Researcher: The surface this antibody Fv covers is a mostly helical face of a putative 4-carboxymuconolactone decarboxylase from Bacillales, with charged and hydrophobic side chains close together.

The target sequence: MQIHDDTYNKGMEILKKIDSEHYQSIVDSFKDTVAPDLGQLAVEFNYGQIFSRPGLDLKSRLLATVAGLTAMGNTQQLRFYINGALNLGWTEEEIVECMMQMLIYAGFPVALNSILTVAAEVFAERKTKSNKGGSE

The starting Fv: VH: EVQLVQSGAEVKKPGESLKISCKGSGYKFTKYNIGWVRQMPGKGLEWMGIIWHYDSITRYSPSFQGQVTISADKSITTAYLQWSSLKASDTAMYYCARQLLEGGGALAYWGQGTLVTVSS VL: DIVMTQTPLSSPVTLGQPASISCRSSQSLVGFYFGNVLSWLQQRPGQPPRLLIYKASDRFSGVPDRFSGSGAGTDFTLKISRVEAEDVGVYYCMQLVEPPHTFGGGTKVEIK

How do they meet?

Modeller: Every structure and outcome here is a computed prediction, untested by experiment. Numbering is sequential along each chain; binder residues carry VH or VL, and the rest are the target's. CDR-H1 and CDR-H2 gather around Lys31, with CDR-H2 also reaching Asp28, Pro36, Asp37 and Gln40. CDR-H3 covers the loop at Thr33 and Val34, while CDR-L1 lies across Ile26, Phe30 and the stretch from Gln76 to Phe80. Each mutant is compared with the parent, the best design so far.

Researcher: What happens with VH Y54N and VL V97N together?

Modeller: The pair is predicted to weaken binding. In the parent, VH Tyr54 rests against Pro36 and Asp37 and hydrogen-bonds to Gln40, while VL Val97 only grazes Ser25. Asparagine may be too small to replace the ring, but the mutant cannot be placed reliably, and neither swap can be blamed alone.

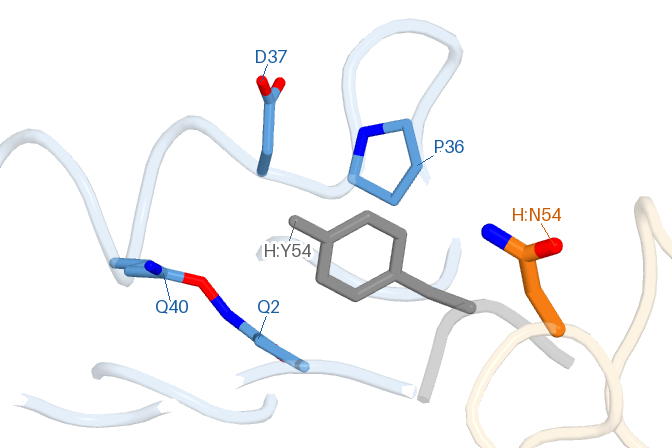
VH Y54N laid onto the parent's pose near Pro36, Asp37 and Gln40, with the old side chain gray, the new one orange and target residues blue. Here and below, any dashes link polar atoms that lie close in one sampled model; only those that persist from model to model count as bonds in the text.

Researcher: And VH Y54R with VH I57N?

Modeller: Predicted affinity is lower. Both swaps are in CDR-H2, where VH Ile57 just brushes Lys31. Arginine could in principle pair with Asp37, but there is no dependable pose to show it. Losing the tyrosine's contacts is a plausible cost, shared with the previous mutant.

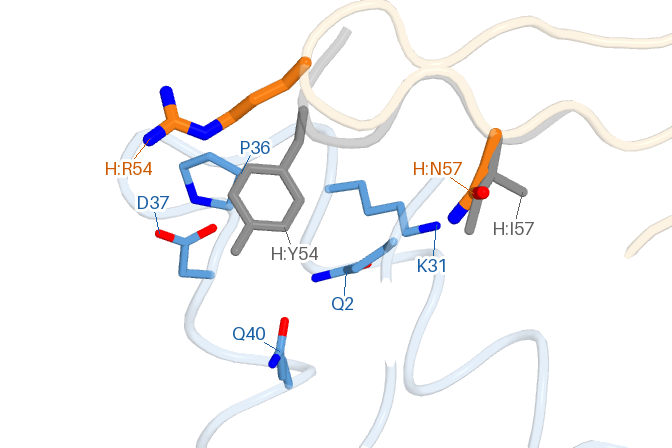
VH Y54R and VH I57N, with the target's Lys31, Pro36, Asp37 and Gln40.

Researcher: What about VL V30F with VL P99K?

Modeller: This mutant is predicted to bind more tightly, and it becomes the parent. VL Phe30 in CDR-L1 leans on Arg79 as the valine does, perhaps offering a broader face to the flat guanidinium group. VL Lys99 in CDR-L3 keeps the proline's faint contact with Ser25 and adds one with Asp28, bringing positive charge near an acidic patch. Elsewhere, VH Asn33 and VH Trp52 gain hydrogen bonds to Asp32, while those from the VH Gly105 backbone to Asp32 and from VL Ser28 to Arg79 disappear. The credit belongs to the pair.

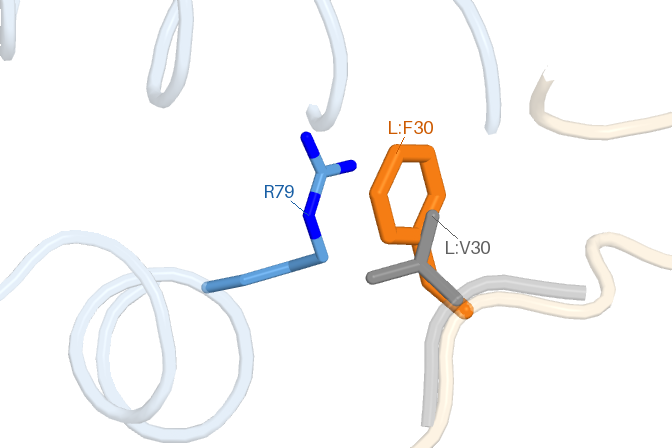
VL V30F beside the target's Arg79.

Researcher: How does VH W52R fare?

Modeller: It is predicted to destabilize the complex severely. VH Trp52 in CDR-H2 lies against Asp28 and Lys31 and hydrogen-bonds to Asp32. Arginine looks suited to those aspartates, yet the mutant has no trustworthy pose. The rigid indole probably supplies a fit that a flexible, charged chain cannot.

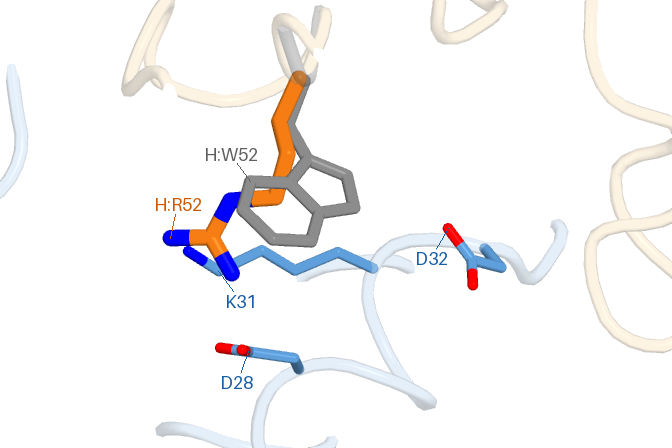
VH W52R laid onto the parent's pose, with the target's Asp28, Lys31 and Asp32.

Researcher: What does VH N33V do in CDR-H1?

Modeller: That swap is expected to hurt badly. VH Asn33 hydrogen-bonds to the Lys31 backbone and to Asp32, which valine's side chain cannot do. The mutant's placement is uncertain, but the likely lesson is that this spot needs a polar partner.

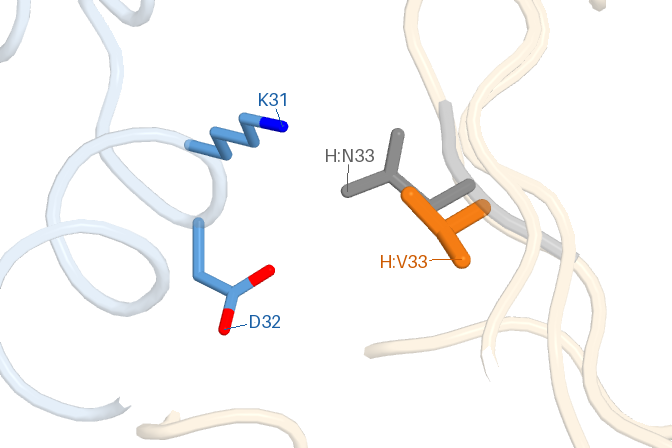
VH N33V next to the target's Lys31 and Asp32.

Researcher: And VH I57D?

Modeller: It is predicted to strengthen binding, and it is carried forward. Where isoleucine only skims Lys31, VH Asp57 forms a salt bridge, so matching the lysine's charge probably explains the gain. VH Tyr54 also settles against Lys31, and VL Lys99 gains a salt bridge to Asp32. In exchange, VH Asn33 loses its bond to Asp32, VH Arg59 its packing with Gln24, and VH Glu102 its packing with Thr33.

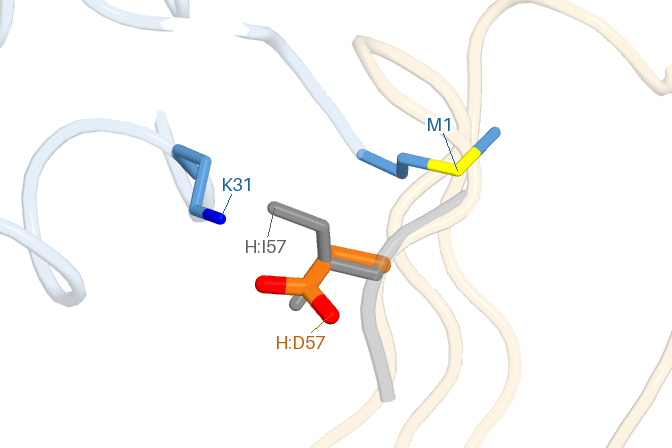
VH I57D with the target's Met1 and Lys31.

Researcher: What comes of VL G31S in CDR-L1?

Modeller: The mutant is predicted to bind more weakly. Glycine in this parent and serine in the mutant both make only glancing contact with Gln76, so the contacts do not explain it. The loop may need glycine's backbone freedom.

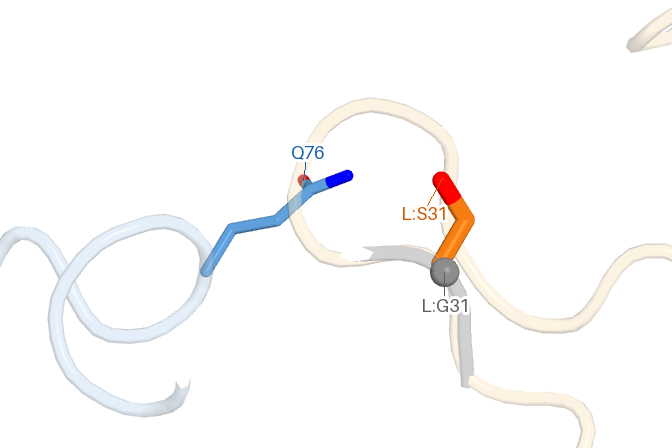
VL G31S near the target's Gln76.

Researcher: How about VH Y54K with VH L101V?

Modeller: Predicted affinity is far lower. VH Lys54 keeps contact with Pro36 and forms a salt bridge to Asp37, but lacks the tyrosine's packing against Lys31 and its bond to Gln40. In CDR-H3, VH Val101 still covers Thr33 and Val34, as leucine does. Every mutant so far that removes VH Tyr54 falls behind, suggesting that the ring matters more than charge, though a second swap always accompanies its loss.

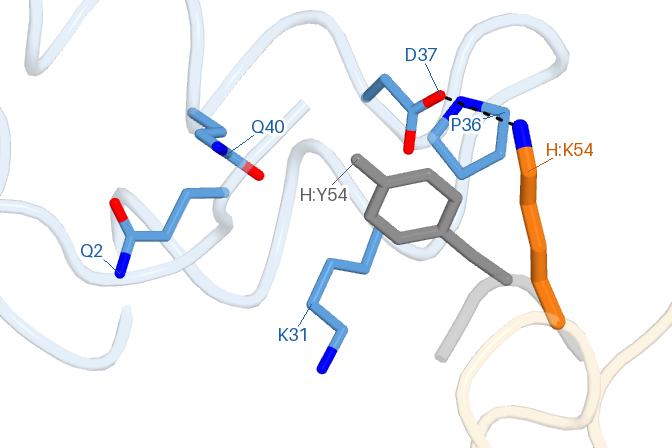
VH Y54K among the target's Lys31, Pro36, Asp37 and Gln40.

Researcher: What is the effect of VL K99R?

Modeller: It is predicted to weaken binding. Arginine retains the lysine's salt bridge to Asp32 and adds a backbone hydrogen bond with Ser25, while VL Glu98 gains a bond to His22. Those contacts leave the loss unexplained: a richer set of interactions need not mean a better design.

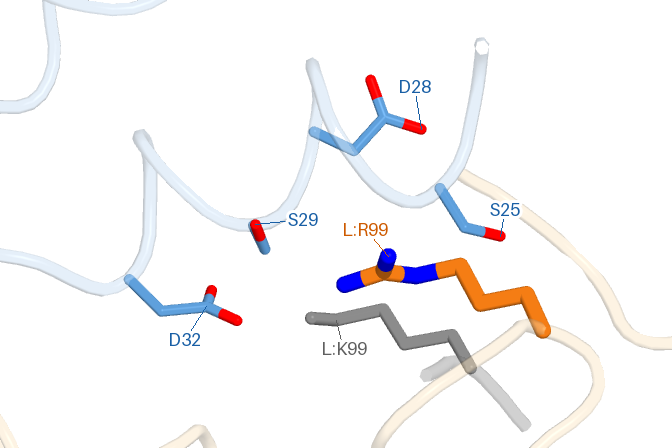
VL K99R with the target's Ser25, Asp28, Ser29 and Asp32.

Researcher: And VL Y33L?

Modeller: This swap is predicted to stabilize the complex, so it joins the parent. The tyrosine, in CDR-L1, sits against the target's Phe30 and Gln77; leucine sits against Ser29 and Phe30. Its neighbour VL Phe32 gains a backbone hydrogen bond to Gln77. A smaller hydrophobic side chain may fit the helix better and let the loop settle.

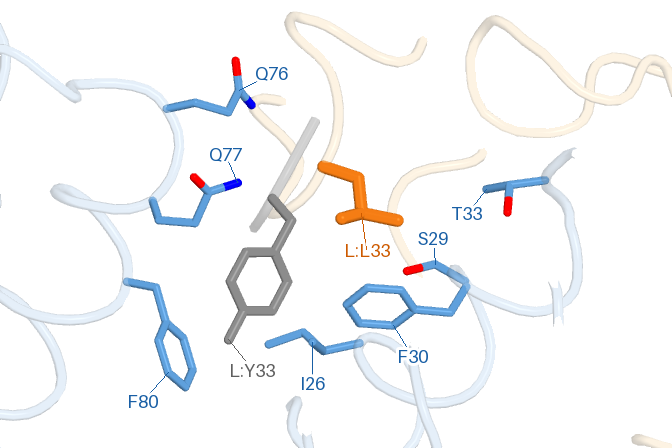
VL Y33L with target residues including Ser29, Phe30, Thr33 and Gln77.

Researcher: What does VL F30Y give?

Modeller: Predicted affinity is about the same, and the parent stays. VL Phe30 contacts Gln76 and Arg79, whereas tyrosine keeps only Arg79, and the bond from VH Tyr54 to Gln40 drops out. Either ring seems adequate beside the arginine.

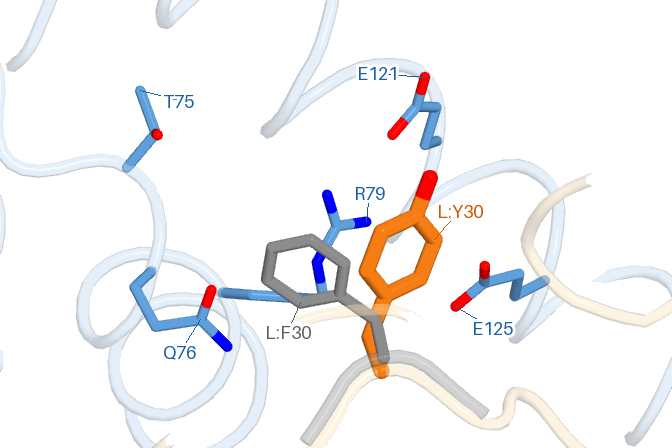
VL F30Y near the target's Gln76, Arg79 and Glu125.

Researcher: How about VL E98Q in CDR-L3?

Modeller: It is expected neither to help nor to hurt, and is not kept. The glutamate's hydrogen bond to His22 gives way to light contact with His22 and Ser25. VL Gln27 picks up a bond to His22, which may compensate.

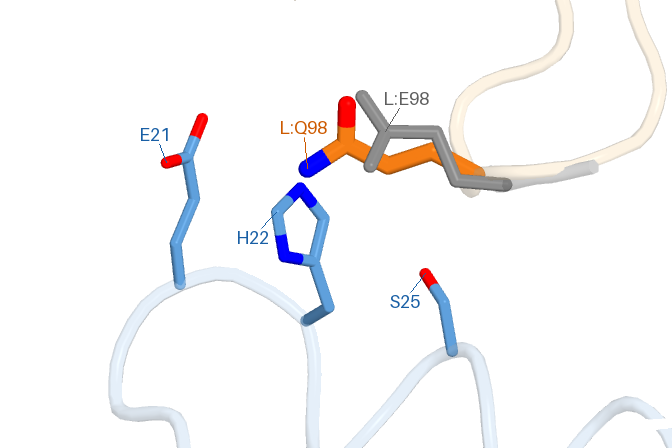
VL E98Q with the target's Glu21, His22 and Ser25.

Researcher: What happens with VL F32Y?

Modeller: Predicted binding is essentially unchanged, so phenylalanine remains. Both rings nestle among the target's Ile26, Phe30, Gln77 and Phe80, and the backbone bond to Gln77 persists. This largely hydrophobic patch appears to tolerate the hydroxyl without rewarding it.

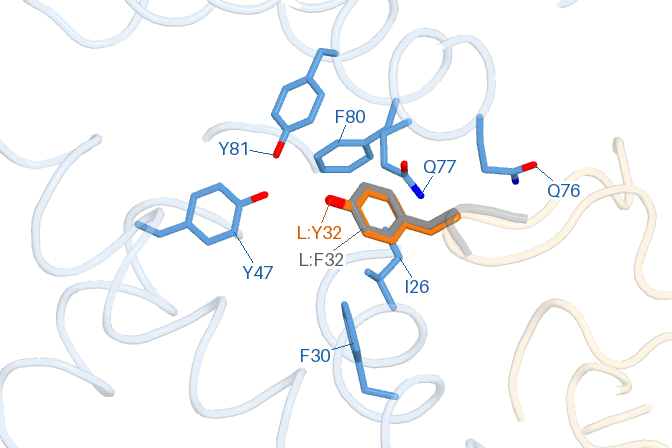
VL F32Y among the target's Ile26, Phe30, Gln77 and Phe80.

Researcher: And VL F32L at the same position?

Modeller: Leucine is predicted to bind more weakly. It touches Gln77 and Phe80 but no longer reaches Ile26 or Phe30, and its backbone bond shifts from Gln77 to Gln76. VL Phe34 loses its own backbone bond to Gln76, although VH Gln99 gains a hydrogen bond to Asp32. Since tyrosine is tolerated, spanning both helices seems to take an aromatic ring.

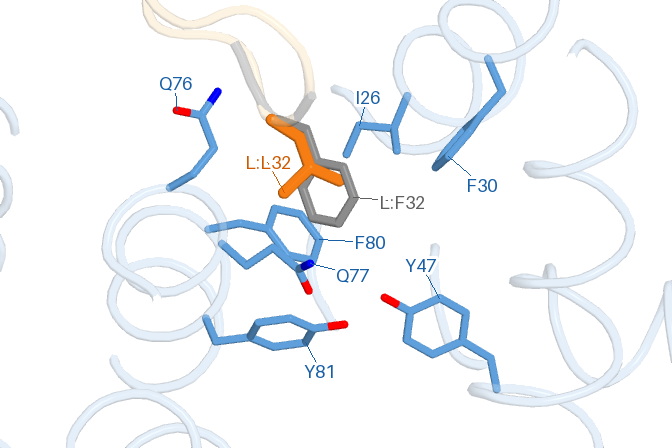
VL F32L among the target's Ile26, Phe30, Gln77 and Phe80.

Researcher: What if VH W52R is combined with VL F30S?

Modeller: Together they are predicted to weaken binding greatly. VH Arg52 forms salt bridges with Asp28 and Asp32 and still touches Lys31. Around it, however, VH Asn33 loses its bond to the Lys31 backbone, VH Tyr54 loses Asp37 and Gln40, and VH Arg59 ends up near the like-charged Lys31. VL Ser30 trades the ring's packing against Gln76 and Arg79 for a hydrogen bond to Arg79. New links from the VL Gly35 backbone to Gln76 and from VL Lys99 to Asp28 evidently do not compensate. VH W52R is the likelier culprit given its result alone, but the serine's share is unknown.

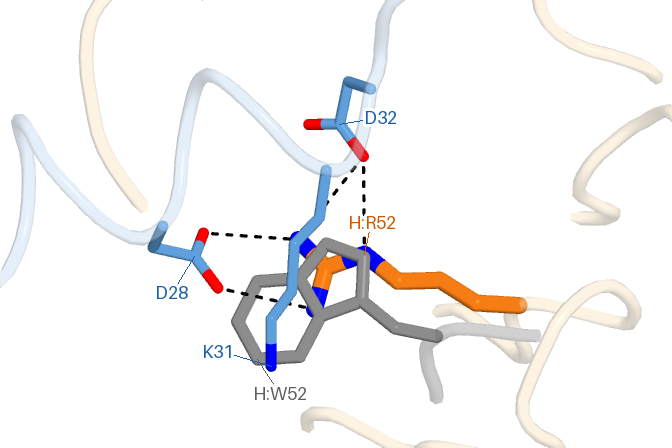
VH W52R against the target's Asp28, Lys31 and Asp32.

Researcher: How does VH H53F compare?

Modeller: Predicted affinity holds about level, and the parent is retained. VH His53 in CDR-H2 scarcely reaches Pro36, and phenylalanine makes no consistent target contact. VH Gln99 gains a bond to Asp32 as VH Tyr54 loses its bond to Gln40. The position seems peripheral, despite its neighbours.

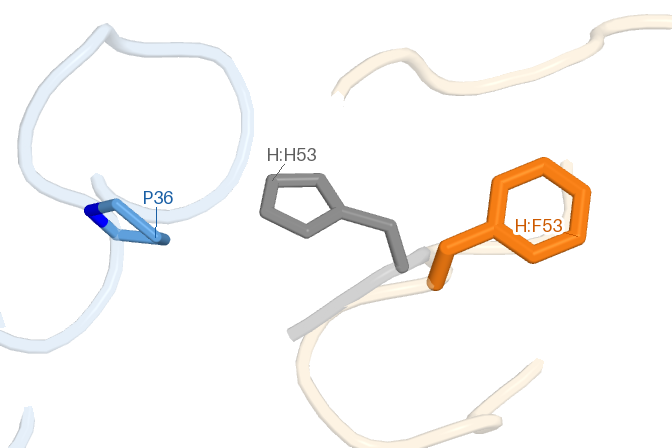
VH H53F near the target's Pro36.

Researcher: And VH I50Y with VL G31Q?

Modeller: The pair is predicted to destabilize the complex sharply. In the parent, VH Ile50 in CDR-H2 lies just within reach of Asp32, and the VL Gly31 backbone hydrogen-bonds to Gln76. No reliable arrangement emerges for the mutant. Added bulk could crowd either site, which would agree with VL G31S, but the effects cannot be separated.

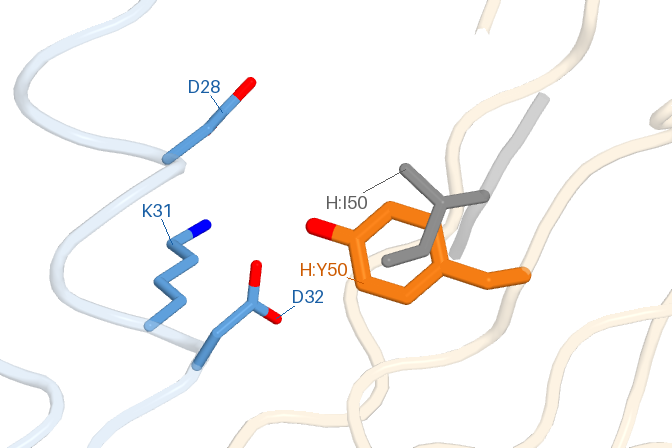
VH I50Y with the target's Asp28, Lys31 and Asp32.

Researcher: Which design ranks highest overall?

Modeller: The one carrying VH I57D with VL V30F, Y33L and P99K. It is predicted to bind far more tightly than the start, with moderate confidence in the modelled interface.

Its sequence: VH: EVQLVQSGAEVKKPGESLKISCKGSGYKFTKYNIGWVRQMPGKGLEWMGIIWHYDSDTRYSPSFQGQVTISADKSITTAYLQWSSLKASDTAMYYCARQLLEGGGALAYWGQGTLVTVSS VL: DIVMTQTPLSSPVTLGQPASISCRSSQSLFGFLFGNVLSWLQQRPGQPPRLLIYKASDRFSGVPDRFSGSGAGTDFTLKISRVEAEDVGVYYCMQLVEKPHTFGGGTKVEIK

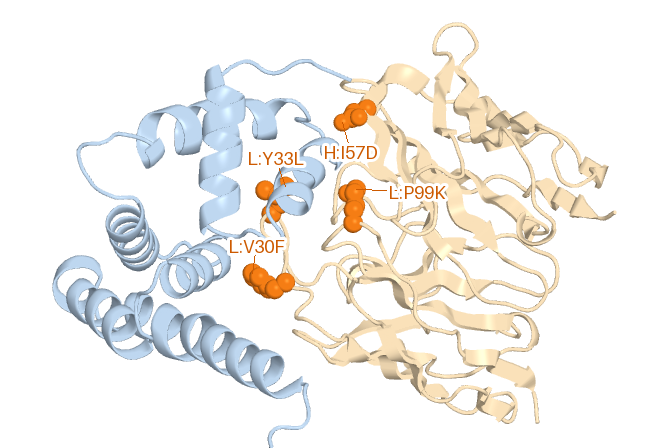
The whole final complex, with the target pale blue, the binder pale orange and side chains that differ from the start as orange spheres.

Researcher: What does this target want from a binder?

Modeller: Around Asp28, Lys31 and Asp32, the predictions favor aromatic and polar contacts bordered by complementary charges. VH Trp52 and VH Asn33 are central, probably along with VH Tyr54. VH Asp55 and VH Asp57 pair with Lys31, VH Arg59 with Asp28, and VL Lys99 with Asp32, where lysine outranks arginine.

On the hydrophobic side, they favor phenylalanine or tyrosine at VL 32 to span Ile26, Phe30 and Phe80, and leucine over tyrosine at VL 33. Either ring serves at VL 30 beside Arg79, while VH Leu101 covers Thr33 and Val34. VH 53 and VL 98 allow some latitude.

They argue against enlarging VL Gly31, shrinking VL Phe32, making VH Asn33 hydrophobic, or trading the CDR-H2 tryptophan and tyrosine for positive charges, even where new salt bridges form.